Q: What is the target here, and what does the starting binder look like?

A: The target is an acylphosphatase from the bacterium *Pygmaiobacter massiliensis*, a member of a family of small enzymes that hydrolyse acyl phosphates. The chain shown may be only one domain of it. The binder is a 63-residue minibinder.

Target: MRKIERRELILEGSVQGVGLRWFAKTTAERIGLTGWVENQENGTVTIEVQGPCGQIDLFCEILQAGRAFISVEQMQQRKLPLEKETQFIIR
Starting binder: MTEEEKMERIMEEYLKKIENAPEEERAEIFGQAMAEMEPFFKKGLLTKKARKYIRLMLKLVPQ

Here is the predicted structure of the unmutated complex.
């Protein structure tokens, strides 16, 4: 059975002002994950993402692979309690 | 054939297709591969082997 998890991801690198939040939203929607993405004042990006753990792993791999101008140099992860949620949004 | 085996076979075939394609076609082929995974994603299915194939395809797609 696929285990449903919620994770906090903290991303460092070339991650603000480069289209990362939209990239995360479209990727999560395509893979079927819910949550949110938000720029932080310290230059990092925070994501909360929820869904089957293998799909979250794929989401992380796609973001770490990056795309033009987006470069995730560090990604910290921790588990969170599940939440009721139907969308992935940009905050 | 199980759903897991179907997904793995499909992703393996897409990896071969990307490996044999010109670089300018690879992003479109990757998009097609991800579209084929949509029914499996909706069931919450993604085997480690299929994920590995997707990761390998990502390395071949130009940034």
């Amino acid at each position: 059975m696929r285990k449903i998890e919620r994770r906090e991801l903290i991303l460092e690198g070339s991650v603000q002002g480069v289209g990362l939040r939209w990239f995360a939203k479209t990727t999560a929607e395509r893979i079927g994950l819910t949550g949110w993405v938000e720029n932080q004042e310290n230059g990092t990006v925070t994501i909360e993402v929820q869904g089957p753990c293998g799909q979250i792993d794929l989401f992380c791999e796609i973001l770490q692979a990056g795309r033009a101008f987006i470069s995730v140099e560090q990604m910290q992860q921790r588990k969170l309690p599940l939440e009721k949620e139907t969308q992935f949004i940009i905050r | 054939m199980t759903e897991e085996e179907k997904m793995e076979r499909i992703m393996e075939e897409y990896l071969k297709k990307i490996e044999n394609a010109p670089e300018e076609e690879r992003a479109e082929i990757f998009g097609q591969a991800m579209a084929e995974m949509e029914p499996f994603f909706k069931k919450g299915l993604l085997t480690k082997k299929a994920r590995k194939y997707i990761r390998l395809m990502l390395k071949l797609v130009p940034q």

Q: Where does the binder sit, and how are the swaps judged?

A: It lies across two target helices, one offering R30 and I31, the other Q55, D57, L58, E61 and I62, with A65 at that helix's end. The binder's helix 2, helix 3 and the loop between them face this surface. Every structure here, and every verdict on binding, is computed, from how a structure prediction model rates the interface; none is measured.

Q: Take M34P with G44N. Is that variant predicted to improve on the parent, which for now is the starting design?

A: No, it's predicted to be a large step backward. M34, on helix 2, rests on the target's R30, while the backbone of loop residue G44 hydrogen-bonds to the target's R2. With both swaps, the model can't place either residue reliably. Proline tends to disrupt helices, which may be the trouble at 34, but the pair can't be separated. The parent stays.

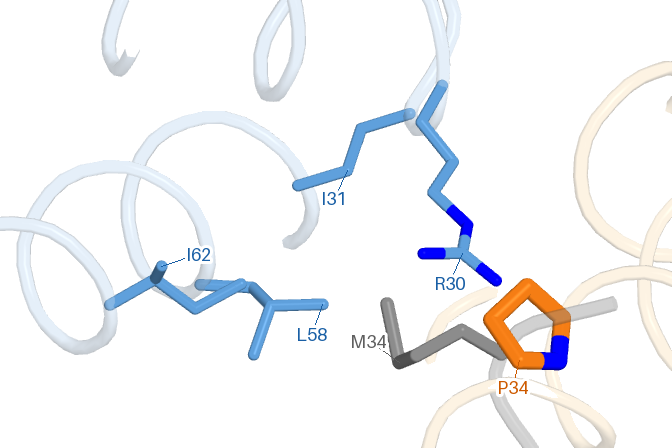
M34P, with the old side chain in gray, the new one in orange and the target's R30, I31, L58 and I62 in blue. Throughout, dashed lines are the polar contacts of just the one model drawn; the discussion ignores those that don't recur across predictions.

Q: If we introduce M37A, should we expect the binder to improve?

A: Yes, a plain improvement is expected. Residue 37 is on helix 2 but has no lasting contact with the target, as methionine or as alanine. The only recorded gain is elsewhere: the binder's L58, already against the target's I62, now meets A65 too. The contacts don't really explain the result. M37A joins the parent.

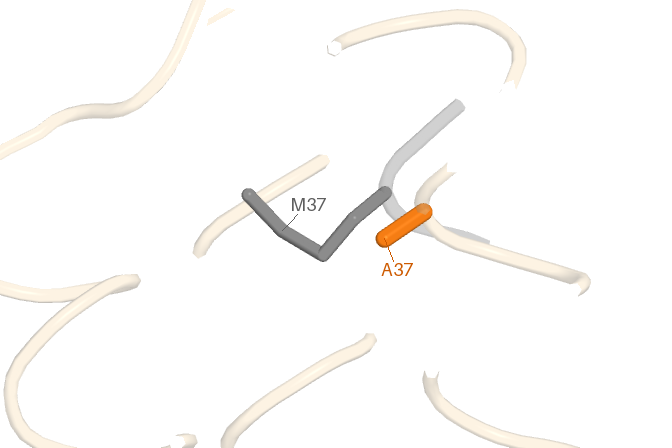
M37A, with no target residue close enough to be drawn.

Q: Had the designers chosen M34S, would the binder hold the target more firmly?

A: No, far less firmly, by prediction. In this parent M34 lies against the target's R30 and I31. S34 has no dependable placement. Serine is small and polar, so it probably can't replace the greasy contact methionine makes there. The parent is unchanged.

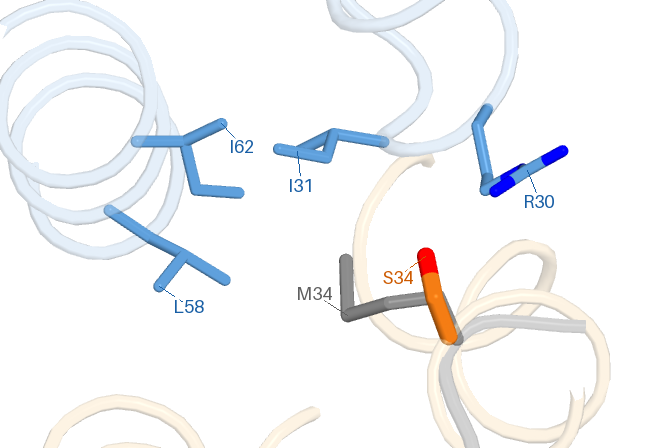
M34S laid onto the earlier design's pose, with the target's R30, I31, L58 and I62.

Q: Same position, different residue: how would you classify M34L?

A: Affinity-enhancing, by prediction, and plainly so. L34 still covers the target's R30, though it gives up I31, and the binder's F30, one helix turn earlier, now reaches the target's I62. Leucine keeps the position hydrophobic, which is likely part of why it is accepted. M34L is carried forward.

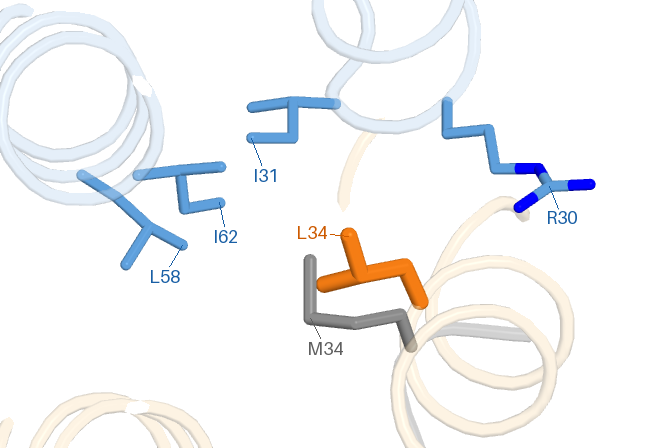
M34L beside the target's R30, I31, L58 and I62.

Q: Is the L58N variant predicted to be better than the parent?

A: No, it's a big step backward in the predictions. L58, on helix 3, sits against the target's I62 and A65, and N58 can't be placed with any certainty. A polar amide is probably a poor partner for those two nonpolar residues. The parent keeps its leucine.

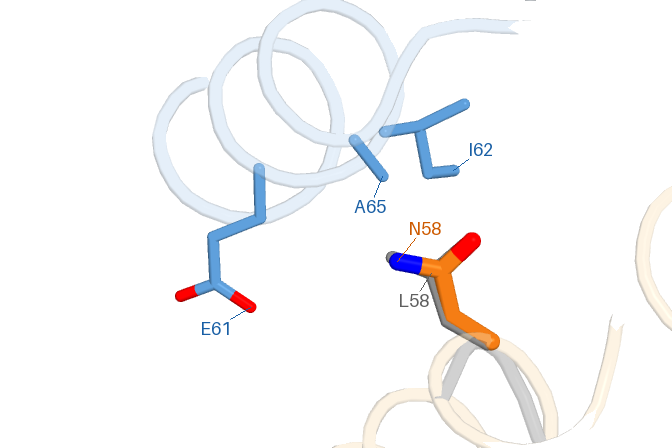
L58N laid onto the earlier design's pose, with the target's E61, I62 and A65.

Q: If we introduce L46Y, in the loop between helices 2 and 3, should we expect a gain?

A: No, expect a steep decline. L46 nestles against the target's Q55 and L58, whereas Y46 turns to P52. The binder also loses F41's backbone hydrogen bond to Q55 and R51's salt bridges with D57 and E61, and a new touch between Q63 and A65 doesn't make up for it. Tyrosine's bulk probably doesn't suit the space leucine fills. The swap is dropped.

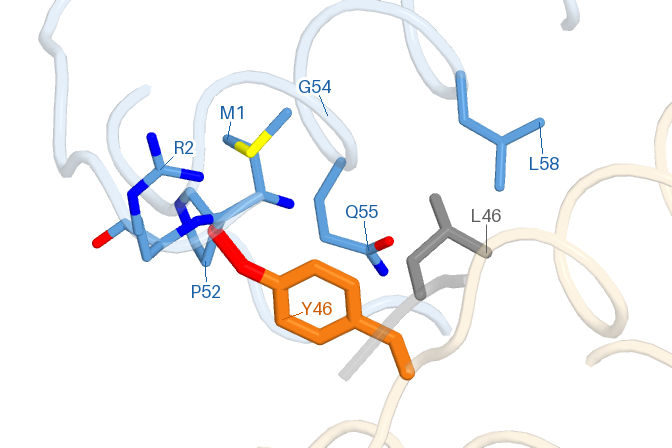
L46Y with the target's M1, R2, P52, G54, Q55 and L58.

Q: Would F30H make the binder hold on more firmly?

A: No, much less firmly, the model predicts. F30, on helix 2, covers the target's I62, but H30 makes no lasting contact. The binder's R55 also comes away from E61. Histidine's ring is smaller and more polar, so it likely makes a weaker partner for isoleucine. F30 remains in the parent.

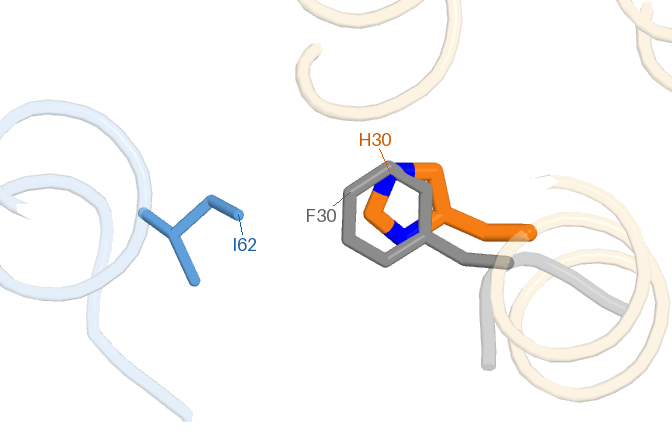
F30H beside the target's I62.

Q: How would you classify A35S with L46Q?

A: Affinity-reducing, and strongly so, by prediction. On helix 2, residue 35 only grazes the target's R30 either way. In the loop, Q46 trades leucine's contacts with Q55 and L58 for a hydrogen bond to Q55. F41 loses its backbone hydrogen bond to Q55 and its contact with L58, and R51 loses its salt bridge with D57. The likelier culprit is the lost greasy contact at 46, though the swaps came together. Neither is kept.

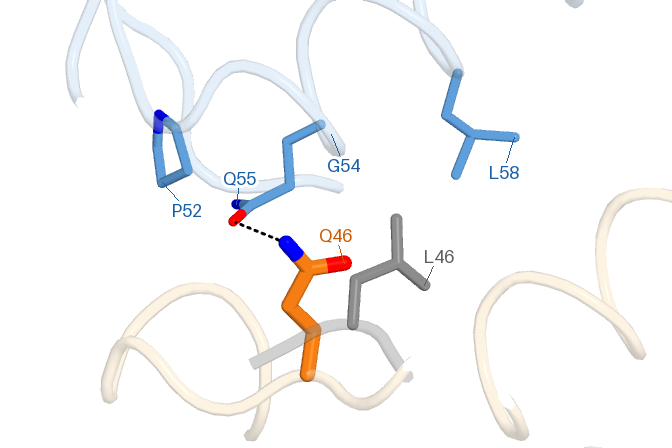
L46Q with the target's P52, G54, Q55 and L58.

Q: Is F41M with L45A a predicted improvement over the parent?

A: No, it's a large step backward. F41, near the end of helix 2, touches the target's I31, Q55 and L58, and its backbone hydrogen-bonds to Q55. Its loop neighbour L45 merely brushes Q55. Neither new residue gets a trustworthy placement. Losing the broad aromatic ring may matter most, but this pair can't prove it. The parent stands.

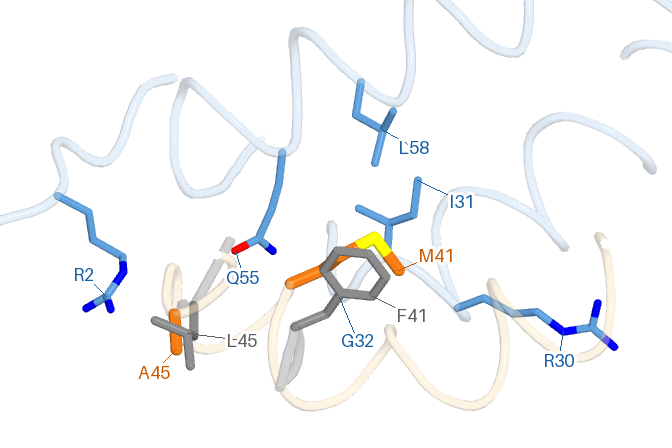
F41M and L45A laid onto the earlier design's pose, with the target's R2, R30, I31, G32, Q55 and L58.

Q: If we introduce F30L and L45I, should the binder improve?

A: No, expect a sharp decline. L30 stays hydrophobic yet loses the target's I62, I45 has no lasting contact, and F41 slips off Q55. Leucine is smaller than phenylalanine, so it may simply fall short of I62, though L45I could share the blame. Both are set aside.

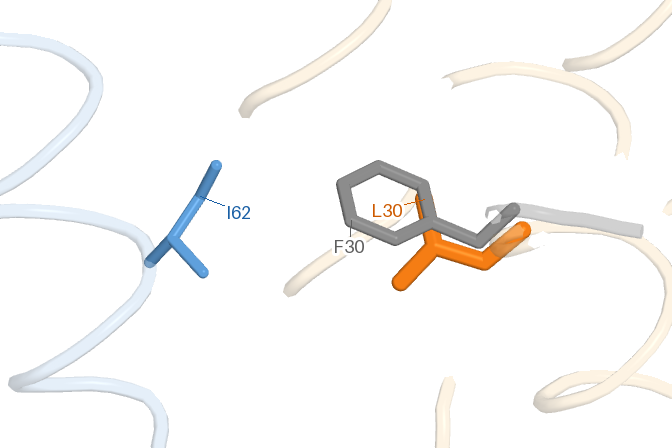
F30L beside the target's I62.

Q: Would Q63H, at the binder's very last residue, give a firmer hold?

A: No, about as firm as before, by prediction. Q63's side chain hydrogen-bonds to the backbone of the target's A65. H63 does the same and also rests against A65. With the main contact retained, little change is reasonable. The parent keeps Q63.

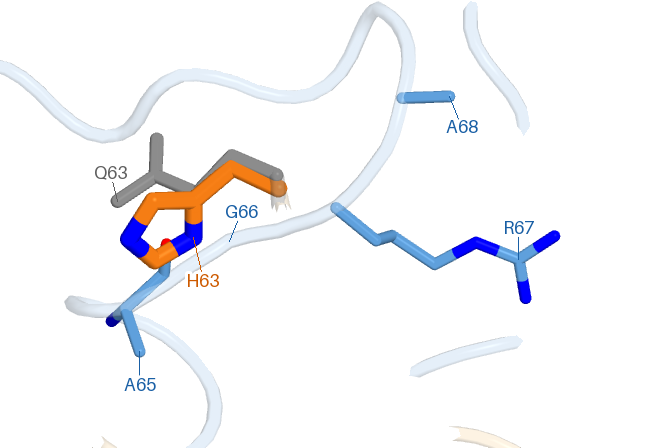
Q63H with the target's A65, G66, R67 and A68.

Q: Classify G31D, Q32E and R51V, made together.

A: Affinity-enhancing, by prediction, and plainly so. On helix 2, G31 only skims the target's R30, while D31 forms a salt bridge with R67, and A27 now touches R67 too. Residue 32 has no steady contact before or after. On helix 3, V51 gives up arginine's salt bridges with D57 and E61. L46 also loses L58, and R55 loses E61. An acid facing a basic target residue may well help, but the trio can't be split. All three are carried forward.

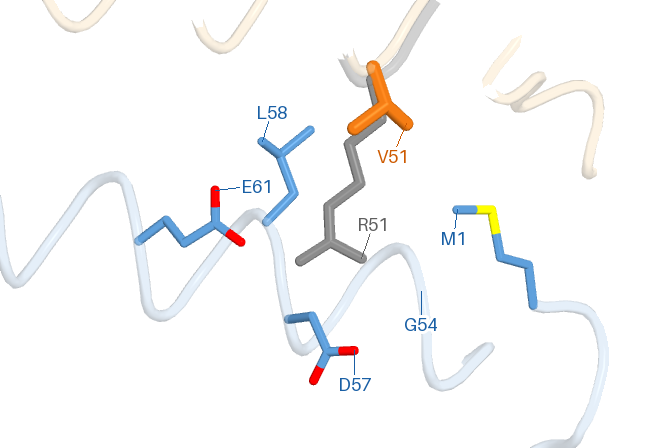
R51V with the target's M1, G54, D57, L58 and E61.

Q: Is E38S, with Q63H tried again in this new parent, an improvement?

A: Yes, a plain improvement is predicted. On helix 2, E38 has a salt bridge with the target's R30, while S38 still touches R30 but hydrogen-bonds to its backbone. At the end of the chain, Q63 grazes A65 and A68, and H63 settles on R67. D31 gains contact with R30 and L46 with G54, while A35 leaves R30, F41 leaves Q55's side and K42 leaves G32. The gains are mixed with losses, so neither swap earns the credit alone. Both join the parent.

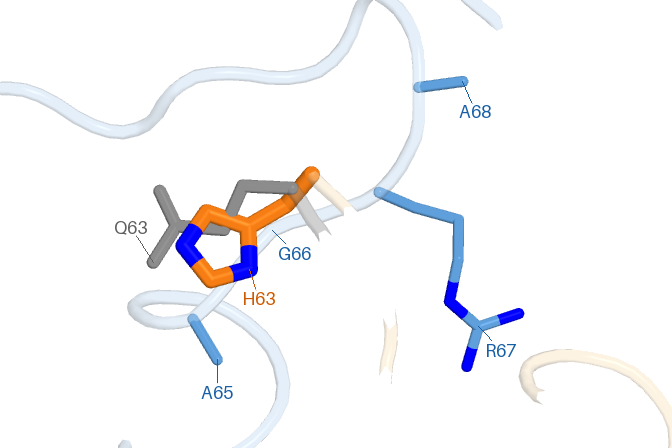
Q63H with the target's A65, G66, R67 and A68.

Q: If we introduce K42E and L58M, should we expect a better binder?

A: No, expect a large decline. K42, on helix 2, lightly touches the target's E29 and G32, but E42 has no lasting contact. On helix 3, M58 still reaches I62 and adds E61, and F41 regains Q55. The contacts at 58 look sound, so they don't explain the drop. Putting an acid near the target's E29 may be unfavourable. The parent is unchanged.

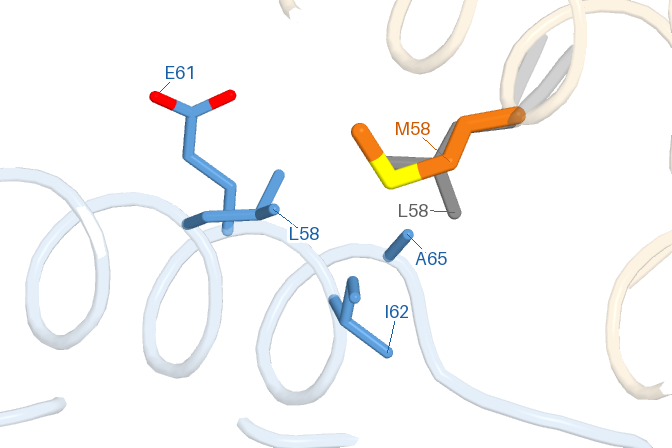
L58M with the target's L58, E61, I62 and A65.

Q: Would F30Y, F41L and H63W together tighten the hold?

A: No, they would loosen it considerably, by prediction. Y30 only skims I62 and R67. L41 keeps phenylalanine's contacts with I31 and L58 and the backbone hydrogen bond to Q55, and W63 spreads over G66, R67 and A68. But A27 loses R67, and D31 loses its contact and salt bridge with R30. Tryptophan's bulk may disturb that charged corner, though three swaps leave the cause open. None is kept.

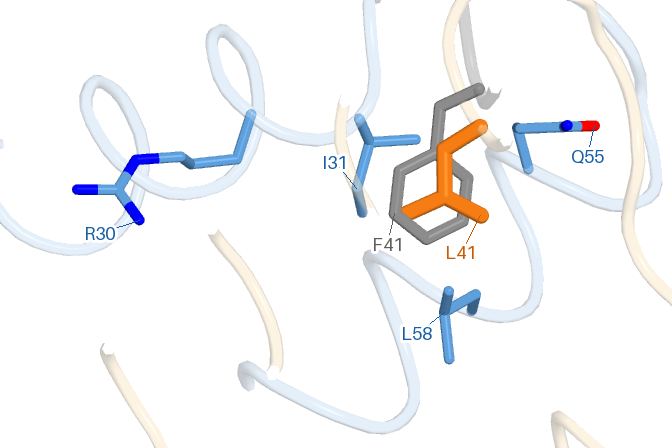
F41L with the target's R30, I31, Q55 and L58.

Q: How about F30L, R55S and L58Y?

A: Affinity-reducing, strongly, in the predictions. F30 and L58 both cover the target's I62, and R55, on helix 3, has a salt bridge with E61. None of the replacements is placed dependably. Serine carries no charge to pair with E61, which may contribute, but the three can't be told apart. The parent holds.

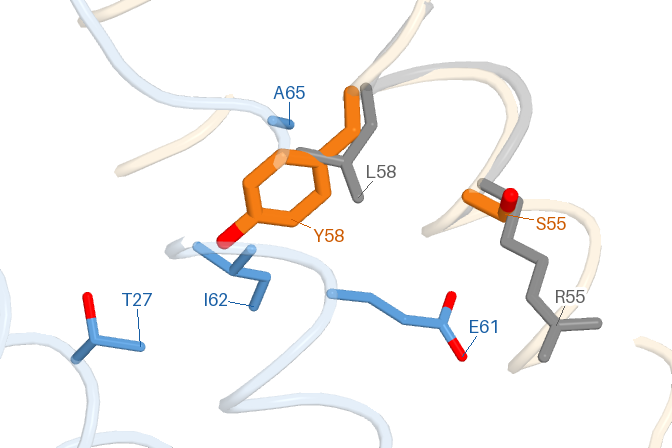
L58Y and R55S laid onto the earlier design's pose, with the target's T27, E61, I62 and A65.

Q: Is R9Q, on helix 1, predicted to beat the parent?

A: No, it's on par. Neither R9 nor Q9 has a steady contact with the target, so losing the charge probably matters little to binding. The parent keeps R9.

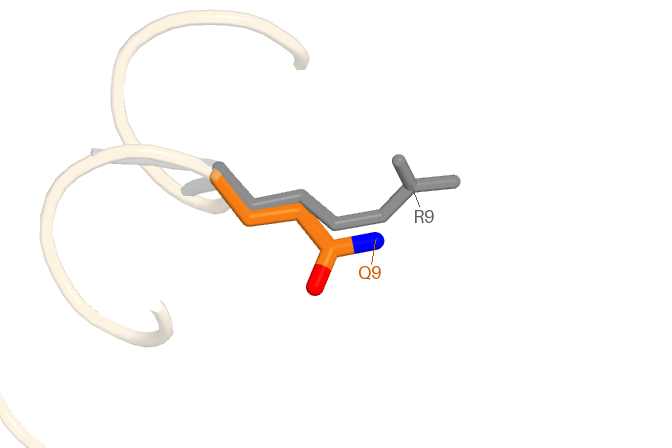
R9Q, with no target residue close enough to be drawn.

Q: If we introduce F30D, L34W and L46A, should we expect a gain?

A: No, expect a steep decline. The parent's F30 covers I62, L34 covers R30, and L46 touches G54, Q55 and L58. All three replacements lack a reliable placement. An acid at 30 is probably a poor match for isoleucine, but the others may hurt as well. All three are rejected.

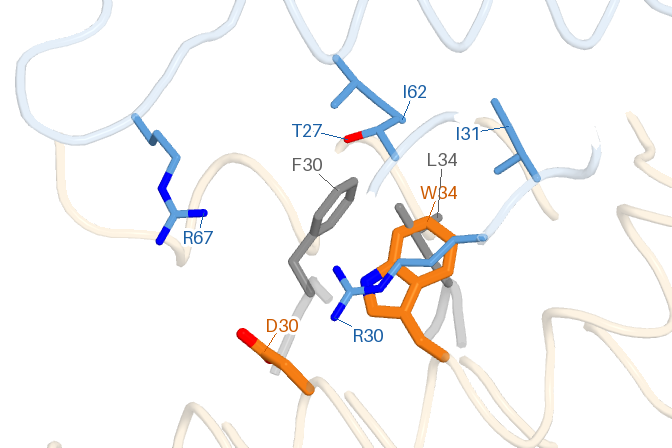
L34W and F30D with the target's T27, R30, I31, I62 and R67.

Q: And with L34Q, A35V and H63N, would the binder hold more firmly?

A: No, far less firmly, by prediction. L34 rests on R30, A35 skims it, and H63 sits on R67, while none of the new residues is placed with confidence. A polar glutamine at 34 is a plausible weak point, but not an isolated one. The parent stays as it is.

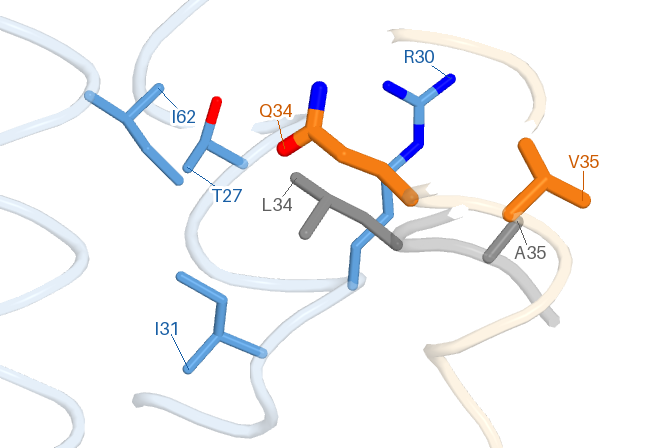
L34Q and A35V with the target's T27, R30, I31 and I62.

Q: Which design comes out best overall?

A: The parent that stands after H63N and its partners are turned down. It carries G31D, Q32E, M34L, M37A, E38S, R51V and Q63H, and is predicted to bind far better than the starting design. Whether it really binds is unknown.

Best design: MTEEEKMERIMEEYLKKIENAPEEERAEIFDEALAEASPFFKKGLLTKKAVKYIRLMLKLVPH

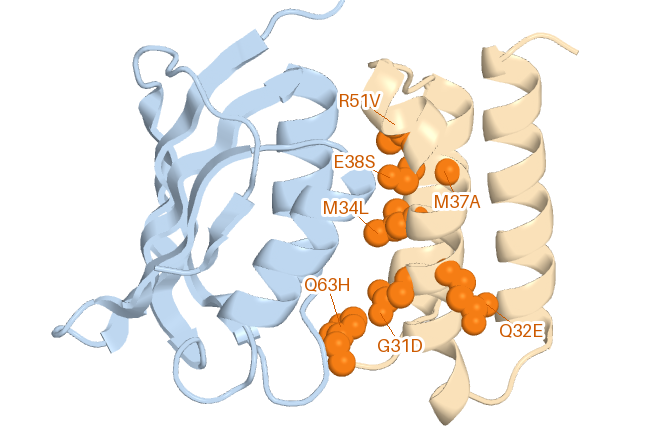
The whole complex, target in pale blue and binder in pale orange, with the side chains that differ from the start as orange spheres.

Q: So what does this target want from a binder?

A: The predictions favor a greasy core. Position 58 wants leucine against I62, since asparagine alone fails badly. Position 30 wants phenylalanine on the same residue, since histidine alone fails. Position 46 wants leucine near Q55 and L58, since tyrosine alone fails. Position 34 wants leucine, or less favorably methionine, over R30, and serine there is costly.

F41 looks worth keeping for I31 and L58, though it was only ever changed alongside other residues. The same caution covers G44, whose backbone bonds to R2, and R55, which pairs with E61.

Around the basic R30 and R67, the predictions favor D31, S38 and H63, but these arrived in groups, and H63 alone made no difference in an earlier parent. R51's salt bridges appear dispensable, at least when V51 comes with D31 and E32. Away from the contacts, A37 helps for reasons the contacts don't show, and position 9 tolerates change.

What to avoid is polar or badly sized side chains at 30, 34, 46 and 58, and, more tentatively, an acid at 42 near the target's E29.